# Mutating a nanobody against flagellar protein FlaF

Target, FlaF from Hyphomicrobiales: MQHGHNAYASAARTNQSVVSPRELEASLLIKAAARLQSIADEWATRERELDDALGYNRKLWTLLVSAVVAEDNLLPIGIKTNIISLANFIFNQTFKIAASPTPQSLAVLIGINREIAAGLRNR

Starting nanobody, numbered sequentially rather than by an antibody scheme: QLQLVESGGGLVQAGGSLRLSCTASGSNDTMGWFRQGPGKEREFVAVIFWEIDETYYVDSVKGRFTISRDNAKNTLYLQMNSLKSEDTAVYYCAAAPGLLLEMGYWGKGTRVTVSS

Predicted starting complex, target first:
Amino acid sequence: MQHGHNAYASAARTNQSVVSPRELEASLLIKAAARLQSIADEWATRERELDDALGYNRKLWTLLVSAVVAEDNLLPIGIKTNIISLANFIFNQTFKIAASPTPQSLAVLIGINREIAAGLRNR
Amino acid sequence: QLQLVESGGGLVQAGGSLRLSCTASGSNDTMGWFRQGPGKEREFVAVIFWEIDETYYVDSVKGRFTISRDNAKNTLYLQMNSLKSEDTAVYYCAAAPGLLLEMGYWGKGTRVTVSS
Repeated sequence: MQHGHNAYASAARTNQSVVSPRELEASLLIKAAARLQSIADEWATRERELDDALGYNRKLWTLLVSAVVAEDNLLPIGIKTNIISLANFIFNQTFKIAASPTPQSLAVLIGINREIAAGLRNR
Repeated sequence: QLQLVESGGGLVQAGGSLRLSCTASGSNDTMGWFRQGPGKEREFVAVIFWEIDETYYVDSVKGRFTISRDNAKNTLYLQMNSLKSEDTAVYYCAAAPGLLLEMGYWGKGTRVTVSS
């Protein structure tokens, strides 16, 4: 568990020498996951922040879909298809979480963001 | 095809200010500035993700440079304050269709020279 969290370090944590487009892209997904994780970990005091954090993640996934459907995107078609399918799942899950929020329900969003961030770094 | 036209470069004294502009011929979600100093590789300077209201800067310009966008004019700005000699570079406007910064669109660049 902790290895995945540390492995997705944001560009801000690796500072100016490593700020690159690939690292920035992945760091946004990690930032959204870390924000959701912090809310899940401190639910009693931070649940009021959930709607904003879910909204941020949803917008981020909208941007990701926009990128992979662009005609000049060079990602393999299998990866594009997987990202689009995951985005649909993310949007549906975000709706369900907003209607009946629990800290445990955030885990799937956090996990998907971490996995996609790792994939973007290694492409 | 998206076209990007930079302007606003020039010669400026250290400690001075300069404002770069980039006019885009179409809309897109993500725009940014890159620069290439003498004998150096092109490097990231700043990016704005309009949809998520996020801006990012390379650490060496943070607090001195401000990226902004006027969506009505389809124009990206870089306000550069407290300029240093190491900011001397050709500055490039770049655009991407979303989160992924695989830049398919680049301007021709505008030269900034900071004299001591």

Every structure and binding outcome here is computed, not measured.

## 1. Leucine 99 to glutamine

Binder Leu99 rests against target Leu60, Leu63 and Leu64, with a backbone hydrogen bond to Leu63. How should a glutamine mutant rank against the starting design, our first reference?

Far below it in predicted binding. No reliable pose emerges, but burying a polar amide among leucines is probably costly.

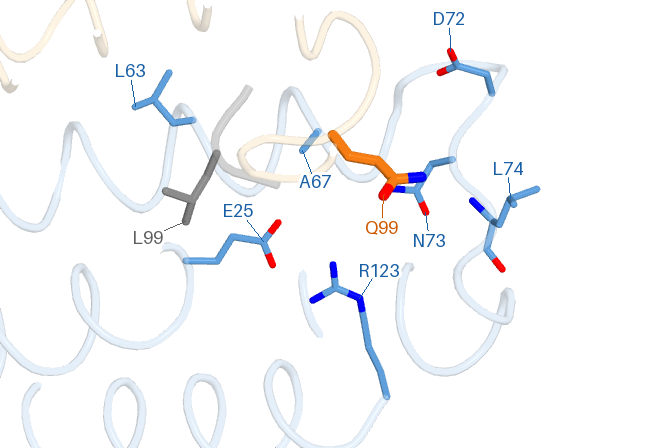
Leucine 99 (gray) to glutamine (orange), overlaid on the reference pose, with target residues including Leu63 and Ala67 in blue. In every panel, a dashed line is a polar contact in that particular model; the text follows the consensus of the predictions, so the two can differ.

## 2. Glutamate 102 to phenylalanine

Binder Glu102 forms a salt bridge with target Arg123. Would phenylalanine bind better or worse?

Worse; predicted binding drops. The mutant's placement is uncertain, though losing the charge pair is a plausible cause.

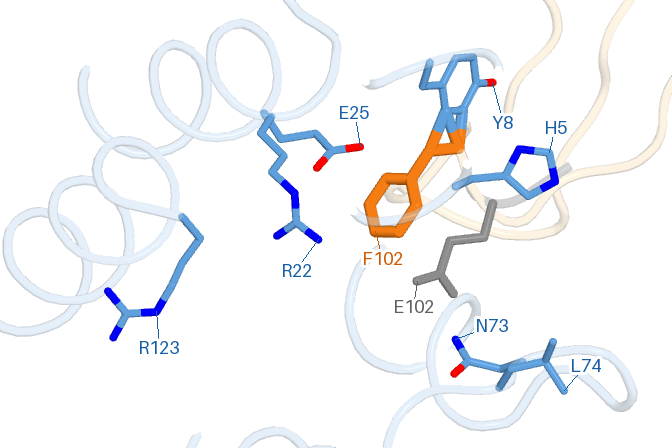
Glutamate 102 to phenylalanine, with target Arg22, Glu25 and Arg123.

## 3. Glycine 98 to isoleucine

Binder Gly98 only grazes target Leu63 and Ala67. What is the expected effect of isoleucine?

It is expected to diminish binding sharply. The complex cannot be modelled with confidence; a branched side chain may crowd the interface or strain the loop.

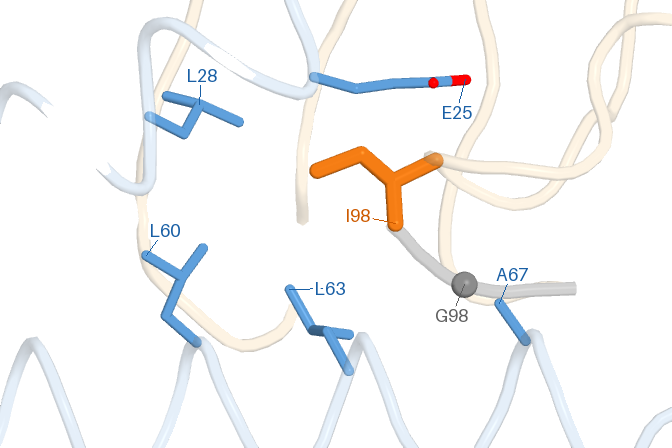
Glycine 98 to isoleucine, overlaid on the reference pose, with target Leu63 and Ala67.

## 4. Leucine 100 to valine

Binder Leu100 touches target Glu25, Leu64, Ala67 and Leu120. Where should valine rank?

Below the reference, by prediction. There is no dependable structure, but valine may be too short to fill leucine's place.

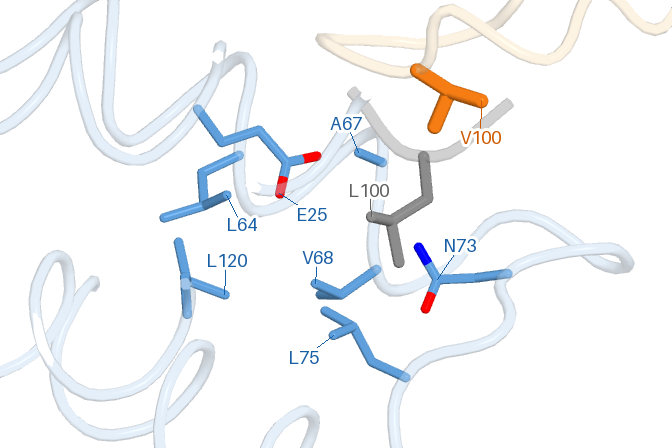
Leucine 100 to valine, with target Glu25, Leu64, Ala67 and Leu120.

## 5. Leucine 99 to valine

Binder Leu99 still lies against target Leu60, Leu63 and Leu64. Does valine help or hurt?

Neither; computed binding is about the same. The pose shifts and the backbone hydrogen bond disappears, but Val99 keeps those leucines and adds target Leu28. Given glutamine's result, nonpolar character seems to matter more here than exact shape.

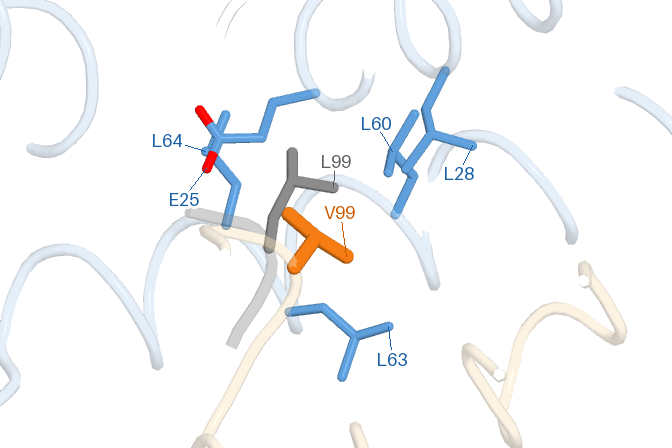
Leucine 99 to valine, with target Leu28, Leu60, Leu63 and Leu64.

## 6. Phenylalanine 49 to tyrosine

Binder Phe49 leans on Leu24 and Leu28 of a target helix. What should tyrosine do to binding?

It is expected to enhance binding greatly, and this mutant becomes the reference. Tyr49 keeps both leucines and hydrogen-bonds to target Glu25. The binder repositions, and its Leu100 backbone also bonds to Glu25. The added hydroxyl probably helps satisfy this carboxylate while the ring preserves the packing.

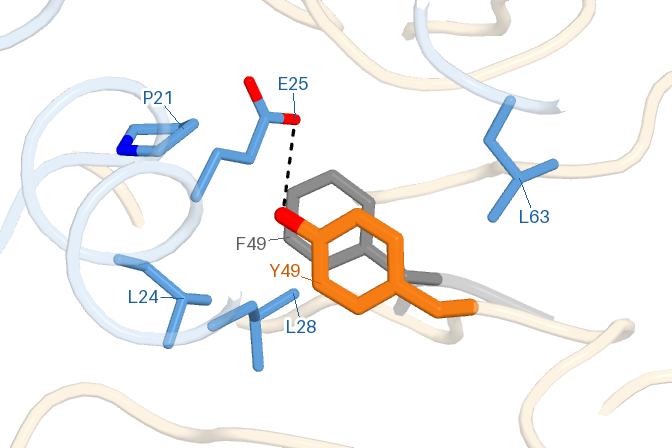
Phenylalanine 49 to tyrosine, with target Leu24, Glu25 and Leu28.

## 7. Tyrosine 56 to arginine

Binder Tyr56 contacts target Leu24 and Leu28 and hydrogen-bonds to Lys31. How should arginine rank?

Level with the reference in predicted binding, so tyrosine stays. Arg56 keeps Leu24 but brings positive charge near Lys31. New packing by binder Ile52 and Glu54 may offset the repulsion.

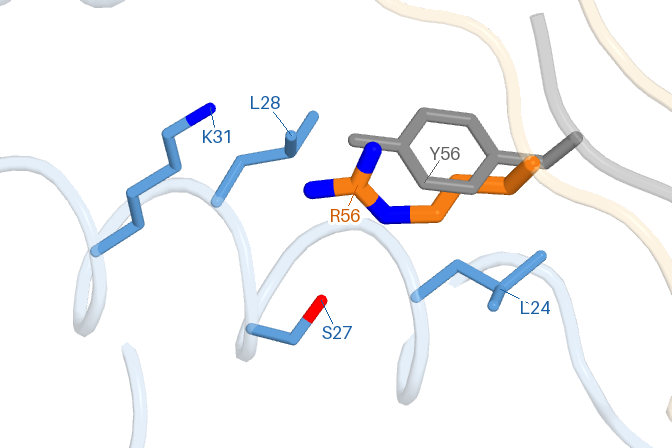
Tyrosine 56 to arginine, with target Leu24, Leu28 and Lys31.

## 8. Leucine 101 to histidine

Binder Leu101 hydrogen-bonds through its backbone to target Glu25. Is binding better or worse with histidine?

Much worse, as modelled. In an altered pose, His101 bonds to target Asp72 and touches Asn73. These loop contacts apparently cannot replace the arrangement around Glu25.

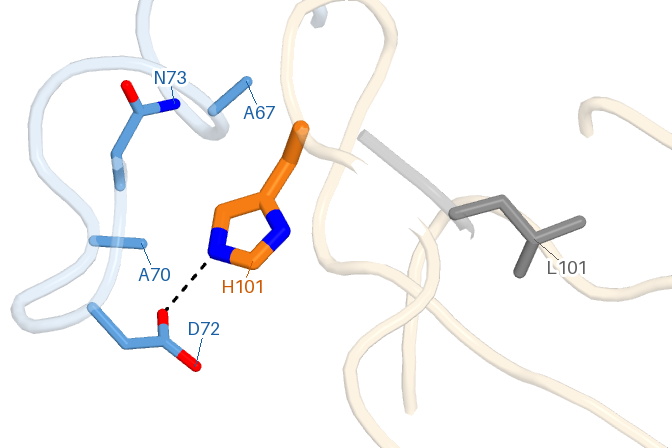
Leucine 101 to histidine, with the reference overlaid on the new pose beside target Asp72 and Asn73.

## 9. Threonine 55 to asparagine

Binder Thr55 makes no lasting contact with the target. What effect should asparagine have?

It is expected to enhance binding, and the mutation joins the reference. Asn55 has no stable target partner either. Binder Phe44 picks up target Val18, but the contacts do not clearly explain the gain.

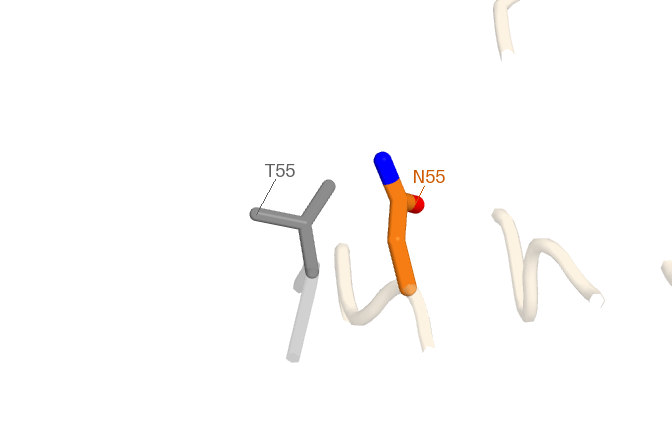
Threonine 55 to asparagine, with no target residue near enough to draw.

## 10. Glutamate 54 to lysine

Binder Glu54 makes a salt bridge with target Lys31 and a hydrogen bond with target Tyr56. Where does lysine rank?

Below the reference in computed binding. Lys54 loses both partners, probably because the reversed charge is repelled by Lys31.

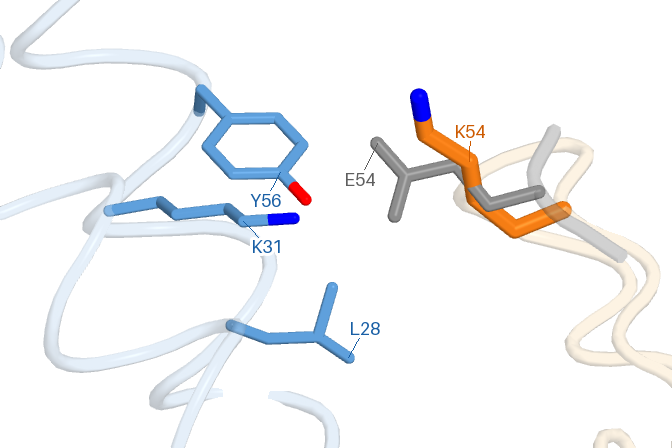
Glutamate 54 to lysine, with target Leu28, Lys31 and Tyr56.

## 11. Leucine 100 to histidine

Binder Leu100 now touches target Leu64 and Ala67, its backbone bonded to Glu25. Would histidine strengthen or weaken binding?

Predicted binding weakens greatly. His100 keeps the backbone bond but lies against target Pro21 and Glu25 in a shifted pose, and binder Tyr49 loses its bond to Glu25. Together with valine's result, this suggests a need for both leucine's reach and its hydrophobicity.

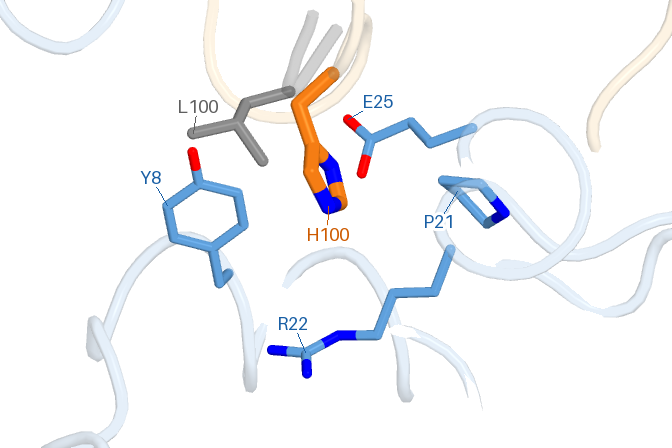
Leucine 100 to histidine, with the reference overlaid on the new pose beside target Pro21 and Glu25.

## 12. Tyrosine 49 to tryptophan

Binder Tyr49 covers target Leu24 and Leu28 and hydrogen-bonds to Glu25. What should we expect from tryptophan?

A large loss of predicted binding. Trp49 touches the same residues without the hydrogen bond. Phenylalanine also lacks that bond, which points to the hydroxyl as tyrosine's advantage, though tryptophan's bulk may add a penalty.

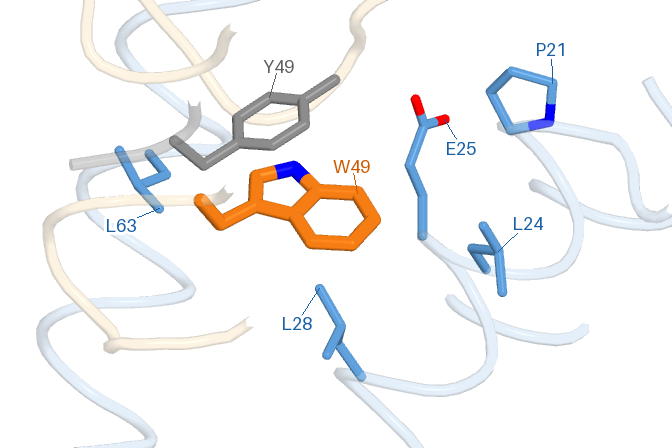
Tyrosine 49 to tryptophan, with target Leu24, Glu25 and Leu28.

## 13. Isoleucine 52 to methionine

Binder Ile52 nestles against target Tyr56, Lys59 and Leu60. How should methionine rank?

Below the reference, the prediction says. Met52 keeps those contacts and adds target Leu63, which binder Glu51 loses. The contacts give no clear explanation; immobilizing a more flexible side chain may be the cost.

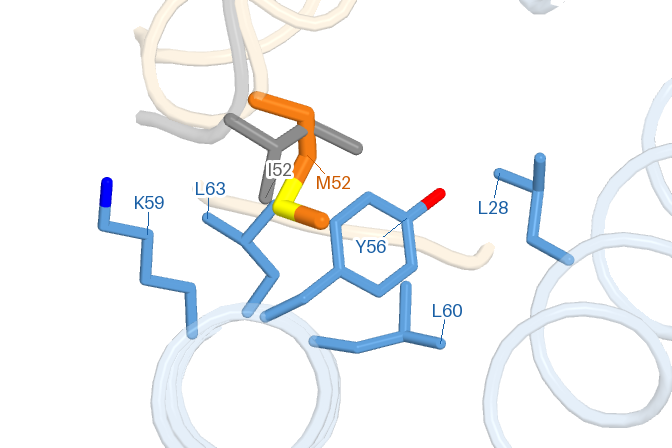
Isoleucine 52 to methionine, with target Tyr56, Lys59, Leu60 and Leu63.

## 14. Tyrosine 105 to lysine

Binder Tyr105 hydrogen-bonds to Asp72 in a target loop. Does lysine bind better or worse?

Neither; modelled binding is about the same, and tyrosine stays. Lys105 forms a salt bridge with Asp72, apparently an even trade between polar interactions.

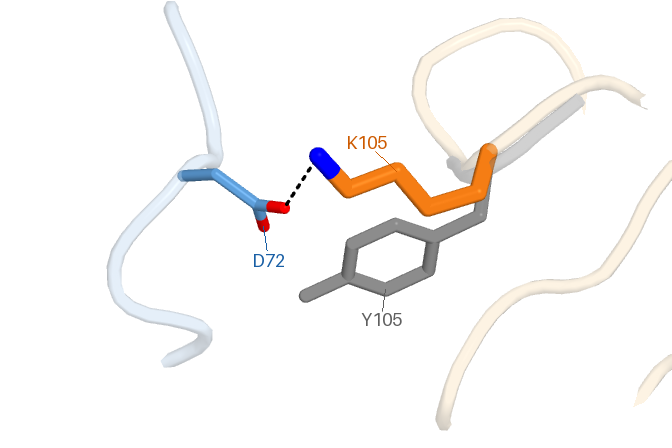
Tyrosine 105 to lysine, with target Asp72.

## 15. Methionine 103 to valine

Binder Met103 lies on target loop residues Leu74 and Leu75. What is valine's likely effect?

It is expected to diminish binding. Val103 only brushes Leu74, so it is probably too short to cover this hydrophobic patch.

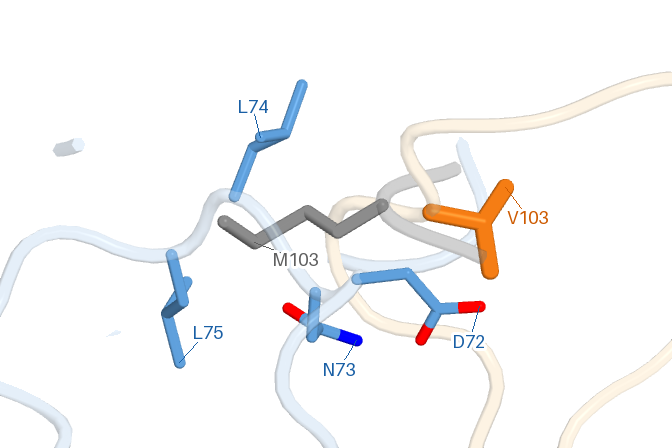
Methionine 103 to valine, with target Leu74 and Leu75.

## 16. Glutamate 51 to leucine

Binder Glu51 sits against target Lys59 and Leu63. Where should leucine rank?

Above the reference in predicted binding, so it is carried forward. Leu51 keeps both contacts and adds target Thr62. Glutamate makes no salt bridge here, and a nonpolar side chain probably better suits Leu63 and the hydrocarbon stem of Lys59.

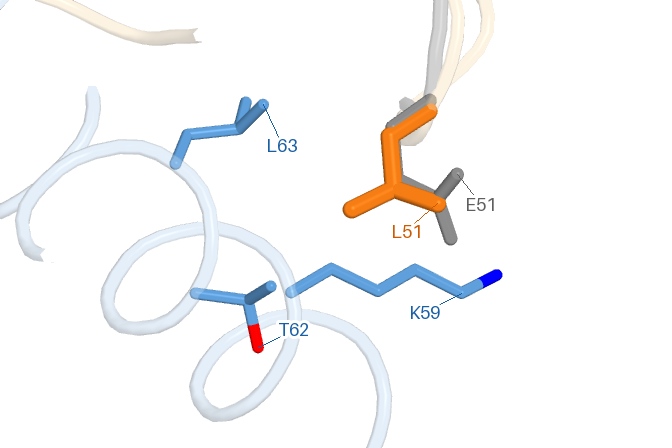
Glutamate 51 to leucine, with target Lys59, Thr62 and Leu63.

## 17. Glycine 98 to serine

Binder Gly98 now skims target Leu63, Ser66 and Ala67. Is serine better or worse?

Far worse; predicted binding drops steeply. Ser98 meets Ala67, the pose moves, and binder Tyr49 loses its bond to target Glu25. Since isoleucine also fares badly, this position may need glycine's small size or backbone freedom.

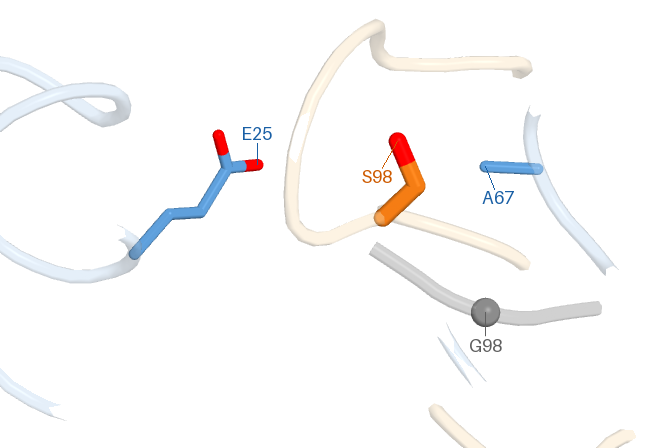
Glycine 98 to serine, with the reference overlaid on the new pose beside target Glu25 and Ala67.

## What the predictions favor

The best design combines phenylalanine 49 to tyrosine, threonine 55 to asparagine and glutamate 51 to leucine. It is predicted to bind far better than the start, with a confidently modelled interface.

Its sequence: QLQLVESGGGLVQAGGSLRLSCTASGSNDTMGWFRQGPGKEREFVAVIYWLIDENYYVDSVKGRFTISRDNAKNTLYLQMNSLKSEDTAVYYCAAAPGLLLEMGYWGKGTRVTVSS

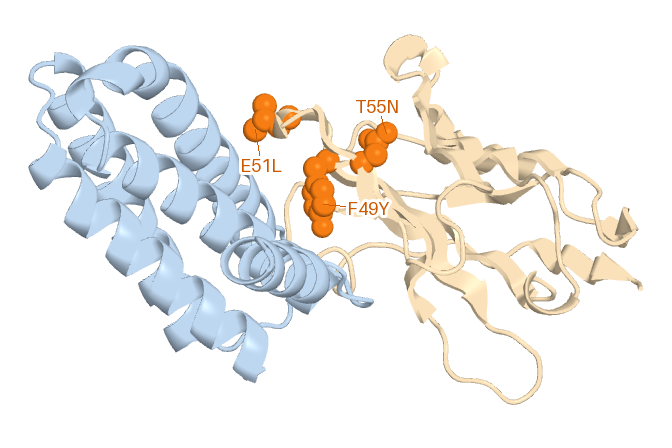
The final complex, with the target pale blue, the binder pale orange and side chains that differ from the start as orange spheres.

The predictions favor a binder that covers FlaF's helical leucines while hydrogen-bonding to target Glu25. Binder Tyr49 does both, and the backbones of Leu100 and Leu101 also bond to Glu25. Around them, the binder does best with nonpolar side chains of suitable shape: leucine at 51, 100 and 101, isoleucine at 52, leucine or valine at 99, and methionine at 103. Binder Glu54 supplies a negative charge opposite target Lys31, while binder Glu102 and Asn55 are preferred for less certain reasons. Positions 56 and 105 are more forgiving, accepting arginine and lysine respectively.

The predictions argue against giving the binder a side chain at 98, polar replacements at 99 to 101, shorter side chains at 100 or 103, a positive charge at 54, or a ring at 49 that makes no hydrogen bond to target Glu25.